# Single swaps in a nanobody against a bacterial MmcQ/YjbR family protein

The nanobody covered a largely helical surface of its target, a bacterial DNA-binding protein of the MmcQ/YjbR family. This surface mixed acidic and basic side chains with aromatic and aliphatic ones. All structures were modelled, and every effect on binding was judged from a computed assessment of the interface, not from an experiment.

Target sequence: MNLAQLRNYFTTKAGSFEDFPFDETTMVIKIQNKMFALIALEKDPLEISLKCDPYLAESFRTQYKAVSAGYHLNKRHWNSIVLDGSIPNKVVLEMIDHSYQLVFDKLTKKNKAEIEKLIEE

Starting nanobody: QVQLQESGGGTVQPGGSLKLSCSAAPEDFSSLRPAGWFRQAPGQEREFVAGIFLTIGAAYYADSVKGRFTISRDNAMNAVYLQMNSVKAEDTAVYYCAASERGGTVTGPGRYAYWGQGTQVTVSS

Predicted complex (target, then binder):
């Protein structure tokens, strides 16, 4: 999975946008003012950090060599994933969706409603 | 094109248990990403009950059902389940299964492309 594929997938996450709050090489994906993904643009293969339920985070680290505790992030709630092809793309996409869901769940009722309006039905 | 069908609805006493099932055809759940259960009582808007990301197995629950209901998947049976324990009168509703091929949140009804016809759950003494 490459950067273009990741950026395209992030466009499907309602209310999401790119930001560079730390430096020029760490792309952060946010909803409202909360981050749910960080991409280390200088790494090859790409490395993405995602929020994760702590029990599921430990399970992924056991199951996949490419998954480790989030560097410079809360290690209990964040994983770093090396996108070296060892993890099926479908699994990576659902790890992204899981991170988005966790951050979305902590938004206010008002902000959730604003984002839900962006999801056409 | 996917058709979803709920089963397992019925009448249950307060404090009792009931298990709902959702099947998919002609495609099975392996082609789907989020799946969820919603419910609607008369005169009420449809509300989220439980959702699951089918590939990684991550589950989510409305606050009103946490600790009482469990969503699960069974790849062998090609089914998604809602185990309802310790049911209350306020759980009385039509329960809908929903799913989509596209990723997204599990809590919003707008993310789901496919919906079942619904199955009635009635909690009564």
């Amino acid at each position: 999975m490459n950067l273009a594929q990741l950026r395209n997938y992030f466009t499907t996450k309602a209310g999401s946008f790119e930001d560079f709050p730390f430096d020029e090489t760490t792309m952060v994906i946010k909803i409202q003012n909360k981050m749910f993904a960080l991409i280390a643009l200088e790494k090859d293969p790409l490395e993405i950090s995602l929020k994760c339920d702590p029990y599921l985070a430990e399970s992924f680290r056991t199951q996949y060599k490419a998954v480790s505790a989030g560097y410079h992030l809360n290690k209990r709630h964040w994983n770093s994933i090396v996108l070296d092809g060892s993890i099926p793309n479908k699994v990576v996409l659902e790890m992204i969706d899981h991170s988005y869901q966790l951050v979305f769940d902590k938004l206010t009722k008002k902000n959730k409603a604003e984002i839900e309006k962006l999801i056409e039905e | 094109q996917v058709q979803l069908q709920e089963s397992g609805g019925g009448t249950v006493q307060p404090g009792g248990s009931l298990k709902l099932s959702c099947s998919a055809a002609p495609e099975d759940f392996s082609s789907l990403r989020p799946a969820g259960w919603f419910r609607q009582a008369p005169g009420q808007e449809r509300e989220f009950v439980a959702g699951i990301f089918l590939t990684i197995g991550a589950a989510y629950y409305a606050d009103s059902v946490k600790g009482r209901f469990t969503i699960s998947r069974d790849n062998a049976m090609n089914a998604v389940y809602l185990q309802m324990n310790s049911v209350k009168a306020e759980d009385t509703a039509v329960y809908y299964c929903a799913a989509s091929e596209r990723g997204g949140t599990v809590t919003g009804p707008g993310r789901y492309a496919y919906w079942g016809q619904g199955t009635q759950v009635t909690v009564s003494s």

Residues were numbered sequentially along each chain, without an antibody numbering scheme. At the outset, CDR1 lay near target K90, CDR2 ran along target E94 and H98, and CDR3 reached target Q101 and I119. Each candidate carried one swap and was compared with the reference, the best design up to that point.

## S to R at position 30

In CDR1, S30 formed a backbone hydrogen bond to target K90. With arginine in its place, the candidate ranked about the same, and the reference stood. R30 made the same bond and added nothing, as might be expected of a contact that did not use the side chain.

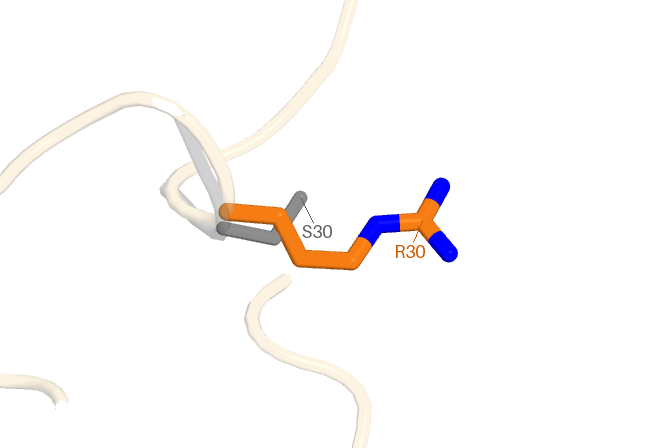
S to R at position 30, with no target residue near enough to draw; close-ups show the old side chain in gray, the new one in orange and target residues in blue. The close-ups each come from a single predicted structure, whose polar contacts are dashed; the text goes by what most predictions agree on, which may be fewer bonds.

## L to K at position 54

L54 in CDR2, which only grazed target E94, was replaced by lysine. The candidate was expected to be a much weaker binder and was dropped. The model could not place it on the target with confidence, so no new contacts could be read. A nearby glutamate was evidently not enough to make lysine suitable, perhaps because leucine helped shape the loop.

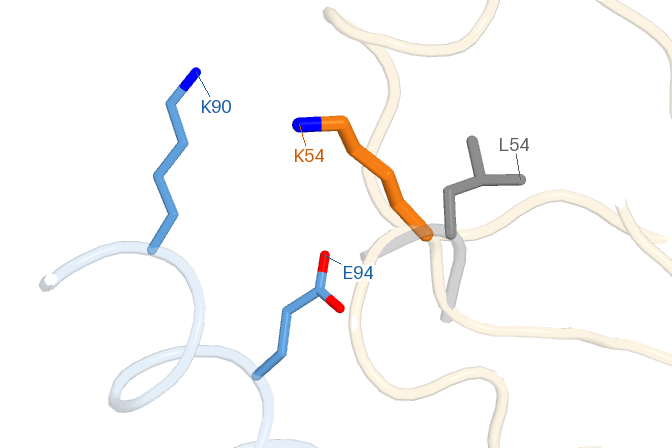
L to K at position 54, shown with target K90 and E94.

## L to W at position 54

Tryptophan was next substituted for L54, with its marginal contact to target E94. This candidate ranked worse and was not kept. W54 reached E94 no better, while binder R33 lost its hydrogen bond to target Y9 and binder F53 lost contact with target Q101. The large ring may have displaced its neighbours.

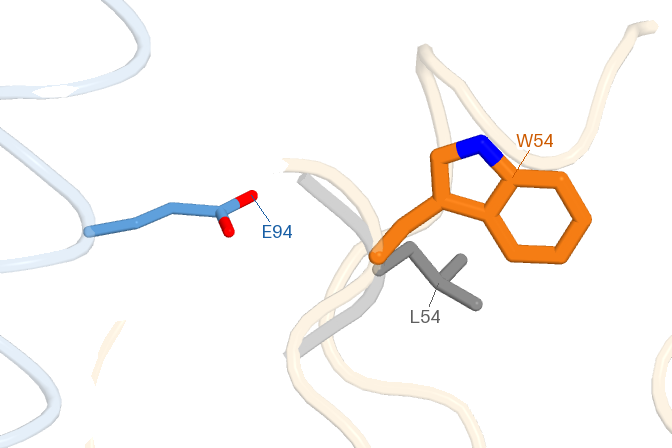
L to W at position 54, shown with target E94.

## L to R at position 32

L32 in CDR1 brushed target K90 and was changed to arginine. A weaker binder was predicted, so leucine stayed. R32 lay against target L93, but binder S30 lost its bond to target K90, and binder R33 lost both its packing on K90 and its salt bridge to target E94. The new contact appeared to come at the cost of a shifted CDR1.

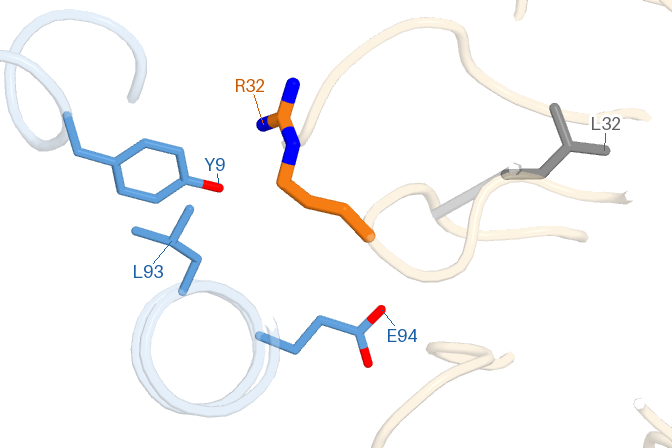
L to R at position 32, with the old binder overlaid on the new pose and target Y9, L93 and E94 drawn.

## R to Q at position 111

R111 in CDR3 hydrogen-bonded to the backbone of target T12 and rested against target I119. The glutamine candidate was expected to be a stronger binder and became the reference. Q111 kept the I119 contact but gave up the hydrogen bond, so the contacts alone did not explain the gain. Removing a positive charge near target K13 may have helped.

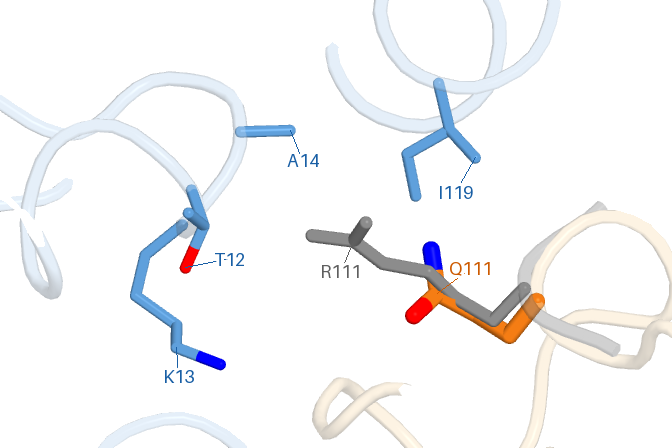
R to Q at position 111, shown with target T12, K13, A14 and I119.

## L to Y at position 54

L54, at the fringe of target E94, was exchanged for tyrosine. The result ranked worse than the reference and was set aside. Y54 remained peripheral, while binder R33 lost its salt bridge to target E94, and binder F53 and T55 parted from target Q101 and V91, respectively. Lysine, tryptophan and tyrosine all extend further than leucine, suggesting that a compact side chain best supported the surrounding residues.

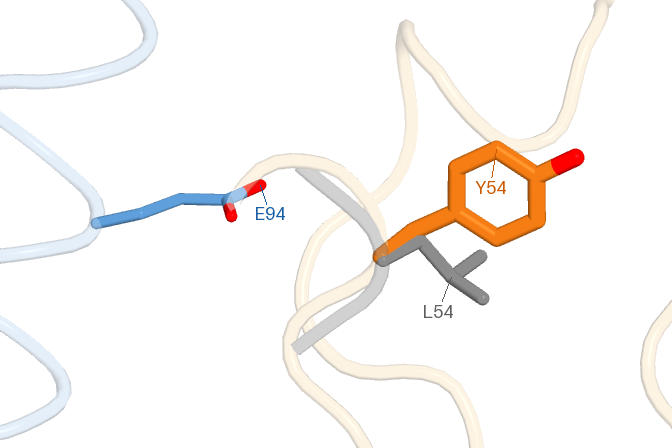
L to Y at position 54, shown with target E94.

## R to L at position 33

R33 in CDR1 formed salt bridges with target E94 and D97, hydrogen-bonded to target Y9 and packed against target K90 and E94. Swapping it for leucine gave a predicted weaker binder, and arginine was retained. L33 preserved the packing but none of the polar interactions. Leucine could apparently stand in for the aliphatic stem of arginine, but not for its charged tip.

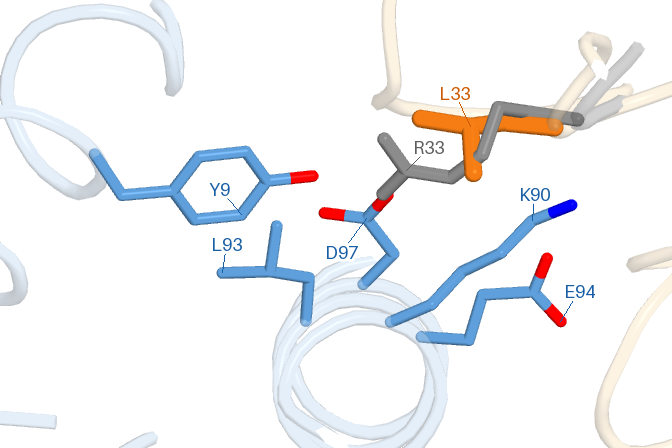
R to L at position 33, shown with target Y9, K90, L93, E94 and D97.

## I to T at position 56

I56 in CDR2 nestled against target F60, E94 and H98, with a backbone hydrogen bond to E94. The threonine candidate ranked far worse and was discarded. No reliable bound arrangement emerged. Threonine shares the β-branching of isoleucine but is smaller and more polar, so it probably filled this partly hydrophobic site poorly.

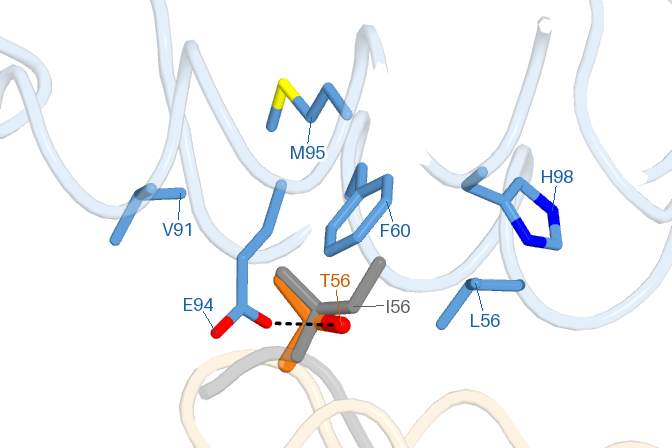
I to T at position 56, shown with target L56, F60, V91, E94, M95 and H98.

## I to M at position 56

Methionine was then placed at the same position, where isoleucine sat among target F60, E94 and H98. Predicted binding was much weaker, leaving the reference unchanged. Again the model found no convincing way to seat the nanobody. Methionine is hydrophobic but unbranched and flexible, which suggested that the site needed a particular shape as well as nonpolar character.

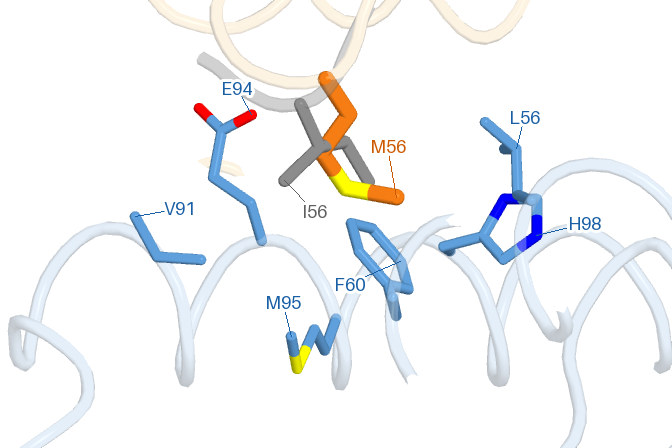
I to M at position 56, shown with target L56, F60, V91, E94, M95 and H98.

## Q to T at position 111

Q111, which leaned on target I119, was shortened to threonine. The ranking was essentially unchanged, and glutamine was carried forward. T111 scarcely reached I119, and binder G104 lost its backbone hydrogen bond to target D97. Neither contact seemed decisive, and the similar standing of two neutral residues fitted the idea that shedding arginine had been the useful change.

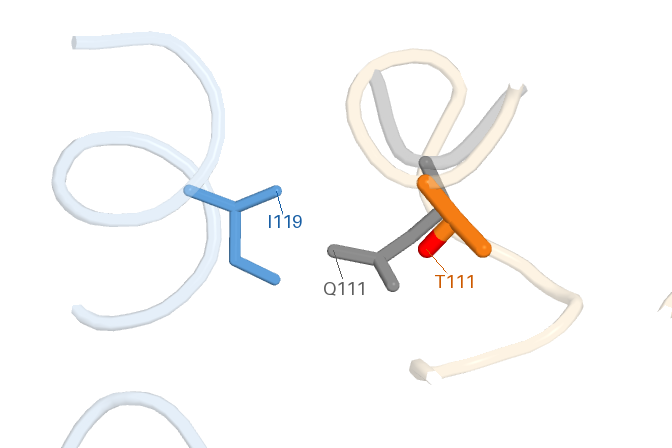
Q to T at position 111, shown with target I119.

## A to L at position 58

A58 in CDR2 lay against target H98 and was enlarged to leucine. This candidate ranked far worse and was rejected. L58 touched target L56 as well as H98, and binder T107 gained a hydrogen bond to target Q101, but binder I56 lost its contact with H98. The added bulk probably pushed the isoleucine out of position, a cost the new contacts did not offset.

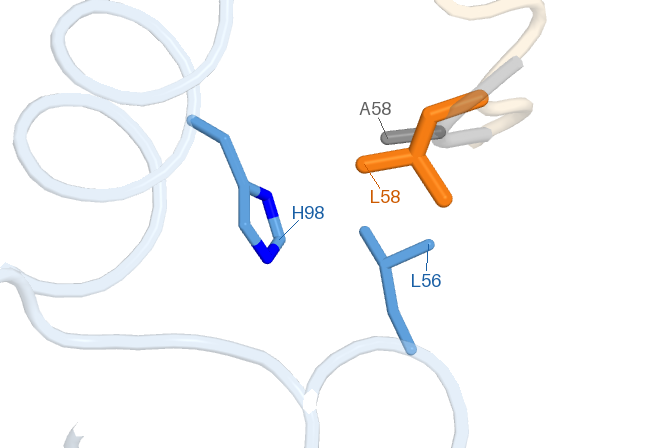
A to L at position 58, shown with target L56 and H98.

## T to I at position 105

In the reference, T105 of CDR3 packed against target Y100 and Q101. With isoleucine there, the candidate ranked better and became the new reference. I105 kept those contacts and also reached target F104 and I119. A larger, nonpolar side chain with the same β-branching likely suited this aromatic and aliphatic patch better than a hydroxyl group did.

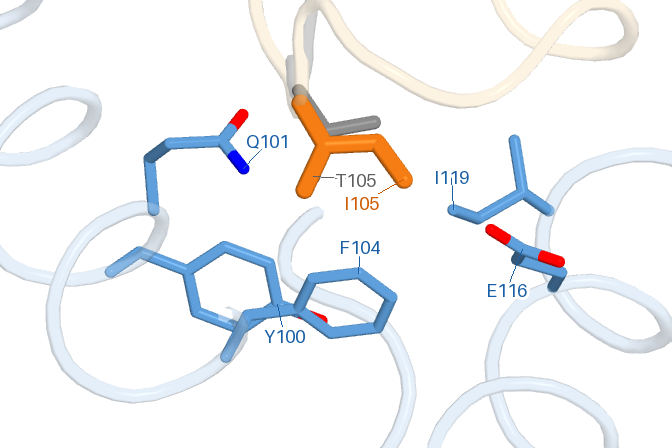
T to I at position 105, shown with target Y100, Q101, F104, E116 and I119.

## R to Y at position 33

R33, still paired with target E94 and D97, bonded to target Y9 and resting on target K90, was replaced by tyrosine. The candidate was expected to be a weaker binder and was not adopted. Y33 packed against target K90 and L93, and binder L32 gained a backbone hydrogen bond to K90. As with leucine, however, the salt bridges and the Y9 bond disappeared, pointing to a need for arginine's charged group.

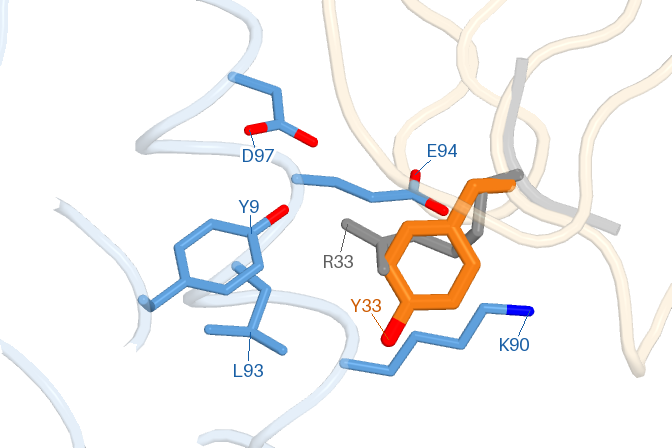
R to Y at position 33, shown with target Y9, K90, L93, E94 and D97.

## I to L at position 56

I56, in contact with target F60, E94 and H98, was changed to its isomer leucine. The candidate ranked far worse, and isoleucine remained. The new residue kept F60, E94 and the backbone hydrogen bond, but touched target M95 instead of H98. That modest difference did not fully account for so large a drop. Together with threonine and methionine, it implied that both the size and the branching of isoleucine mattered.

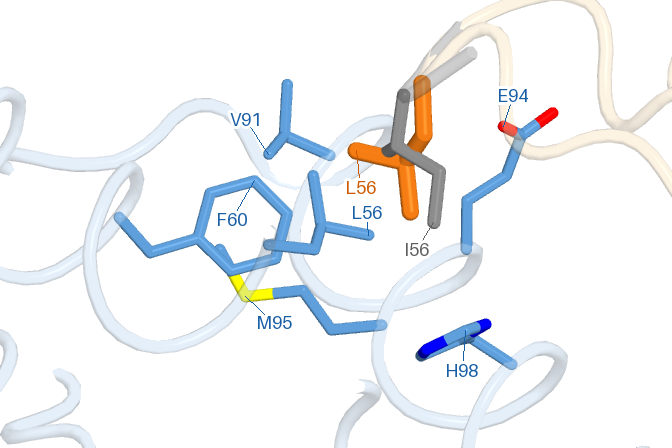
I to L at position 56, shown with target L56, F60, V91, E94, M95 and H98.

## S to K at position 31

S31 in CDR1 had no persistent contact with the target and was swapped for lysine. The candidate was expected to bind about as well as the reference, which was retained. K31 did not engage the target either, so the position probably faced solvent.

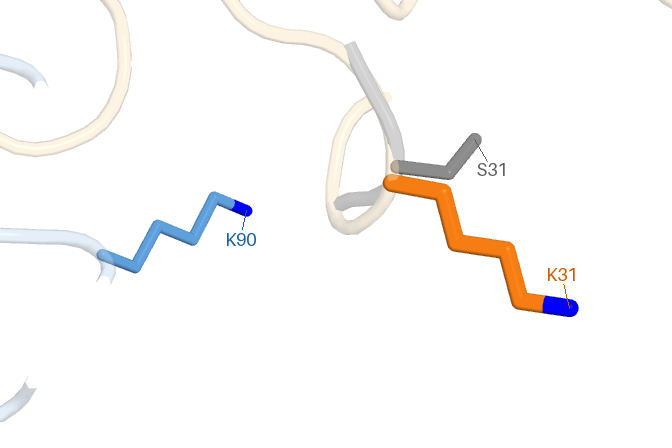
S to K at position 31, shown with target K90.

## T to N at position 107

T107 in CDR3, which lightly touched target Q101, F104 and D105, was replaced by asparagine. A stronger binder was predicted, and this candidate took over as the reference. N107 hydrogen-bonded to target Q101 and D105, although binder G104 lost its backbone bond to target D97. The amide, which can both donate and accept hydrogen bonds, probably bridged polar partners that threonine had not reached well.

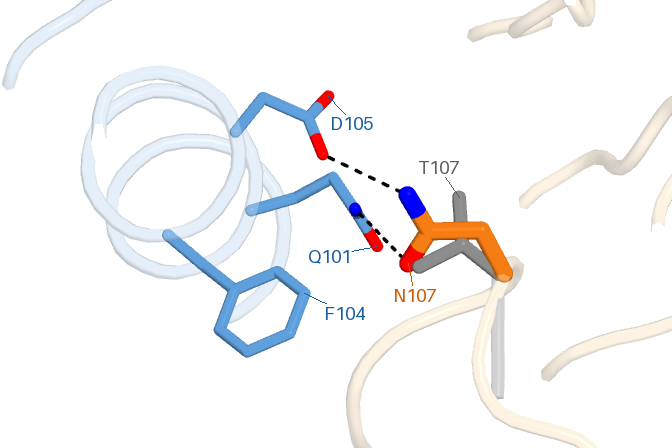
T to N at position 107, shown with target Q101, F104 and D105.

## The resulting design

The best design combined R to Q at position 111, T to I at position 105 and T to N at position 107, all in CDR3. It ranked far better than the starting nanobody, and its interface was predicted with confidence.

Final nanobody: QVQLQESGGGTVQPGGSLKLSCSAAPEDFSSLRPAGWFRQAPGQEREFVAGIFLTIGAAYYADSVKGRFTISRDNAMNAVYLQMNSVKAEDTAVYYCAASERGGIVNGPGQYAYWGQGTQVTVSS

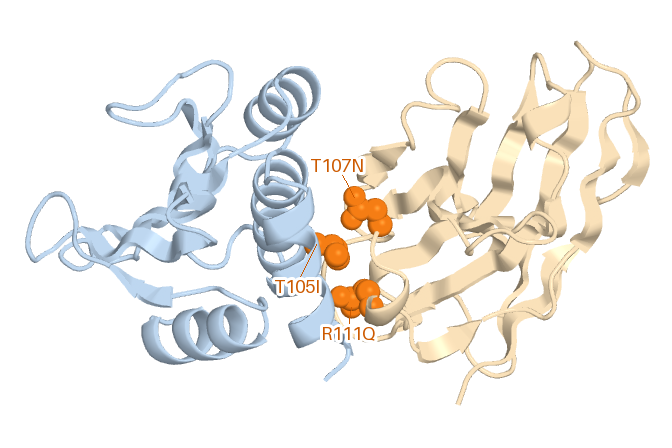
The whole final complex, with the target in pale blue, the binder in pale orange and the side chains that differ from the start as orange spheres.

## What the predictions favor against this target

The modelled interface centred on the helical stretch from target K90 to D105. The predictions favored arginine at binder position 33, facing target E94, D97 and Y9, and isoleucine at position 56, against target F60, V91, E94 and H98. Binder F53, T55, Y60 and the V106 backbone also engaged this stretch, but were never varied.

In CDR3, the preferred residues were a branched hydrophobe at position 105, for target Y100, F104 and I119, and an amide at position 107, for target Q101 and D105. A neutral polar residue was favored over arginine at position 111. Binder positions 30 and 31 accepted basic residues without benefit.

The swaps to avoid were longer or bulkier side chains at binder positions 32, 54 and 58, loss of the charge at position 33, and even conservative replacement of I56. Across these predictions, an added contact did not help when it displaced the CDR1 and CDR2 interactions around target E94 and H98.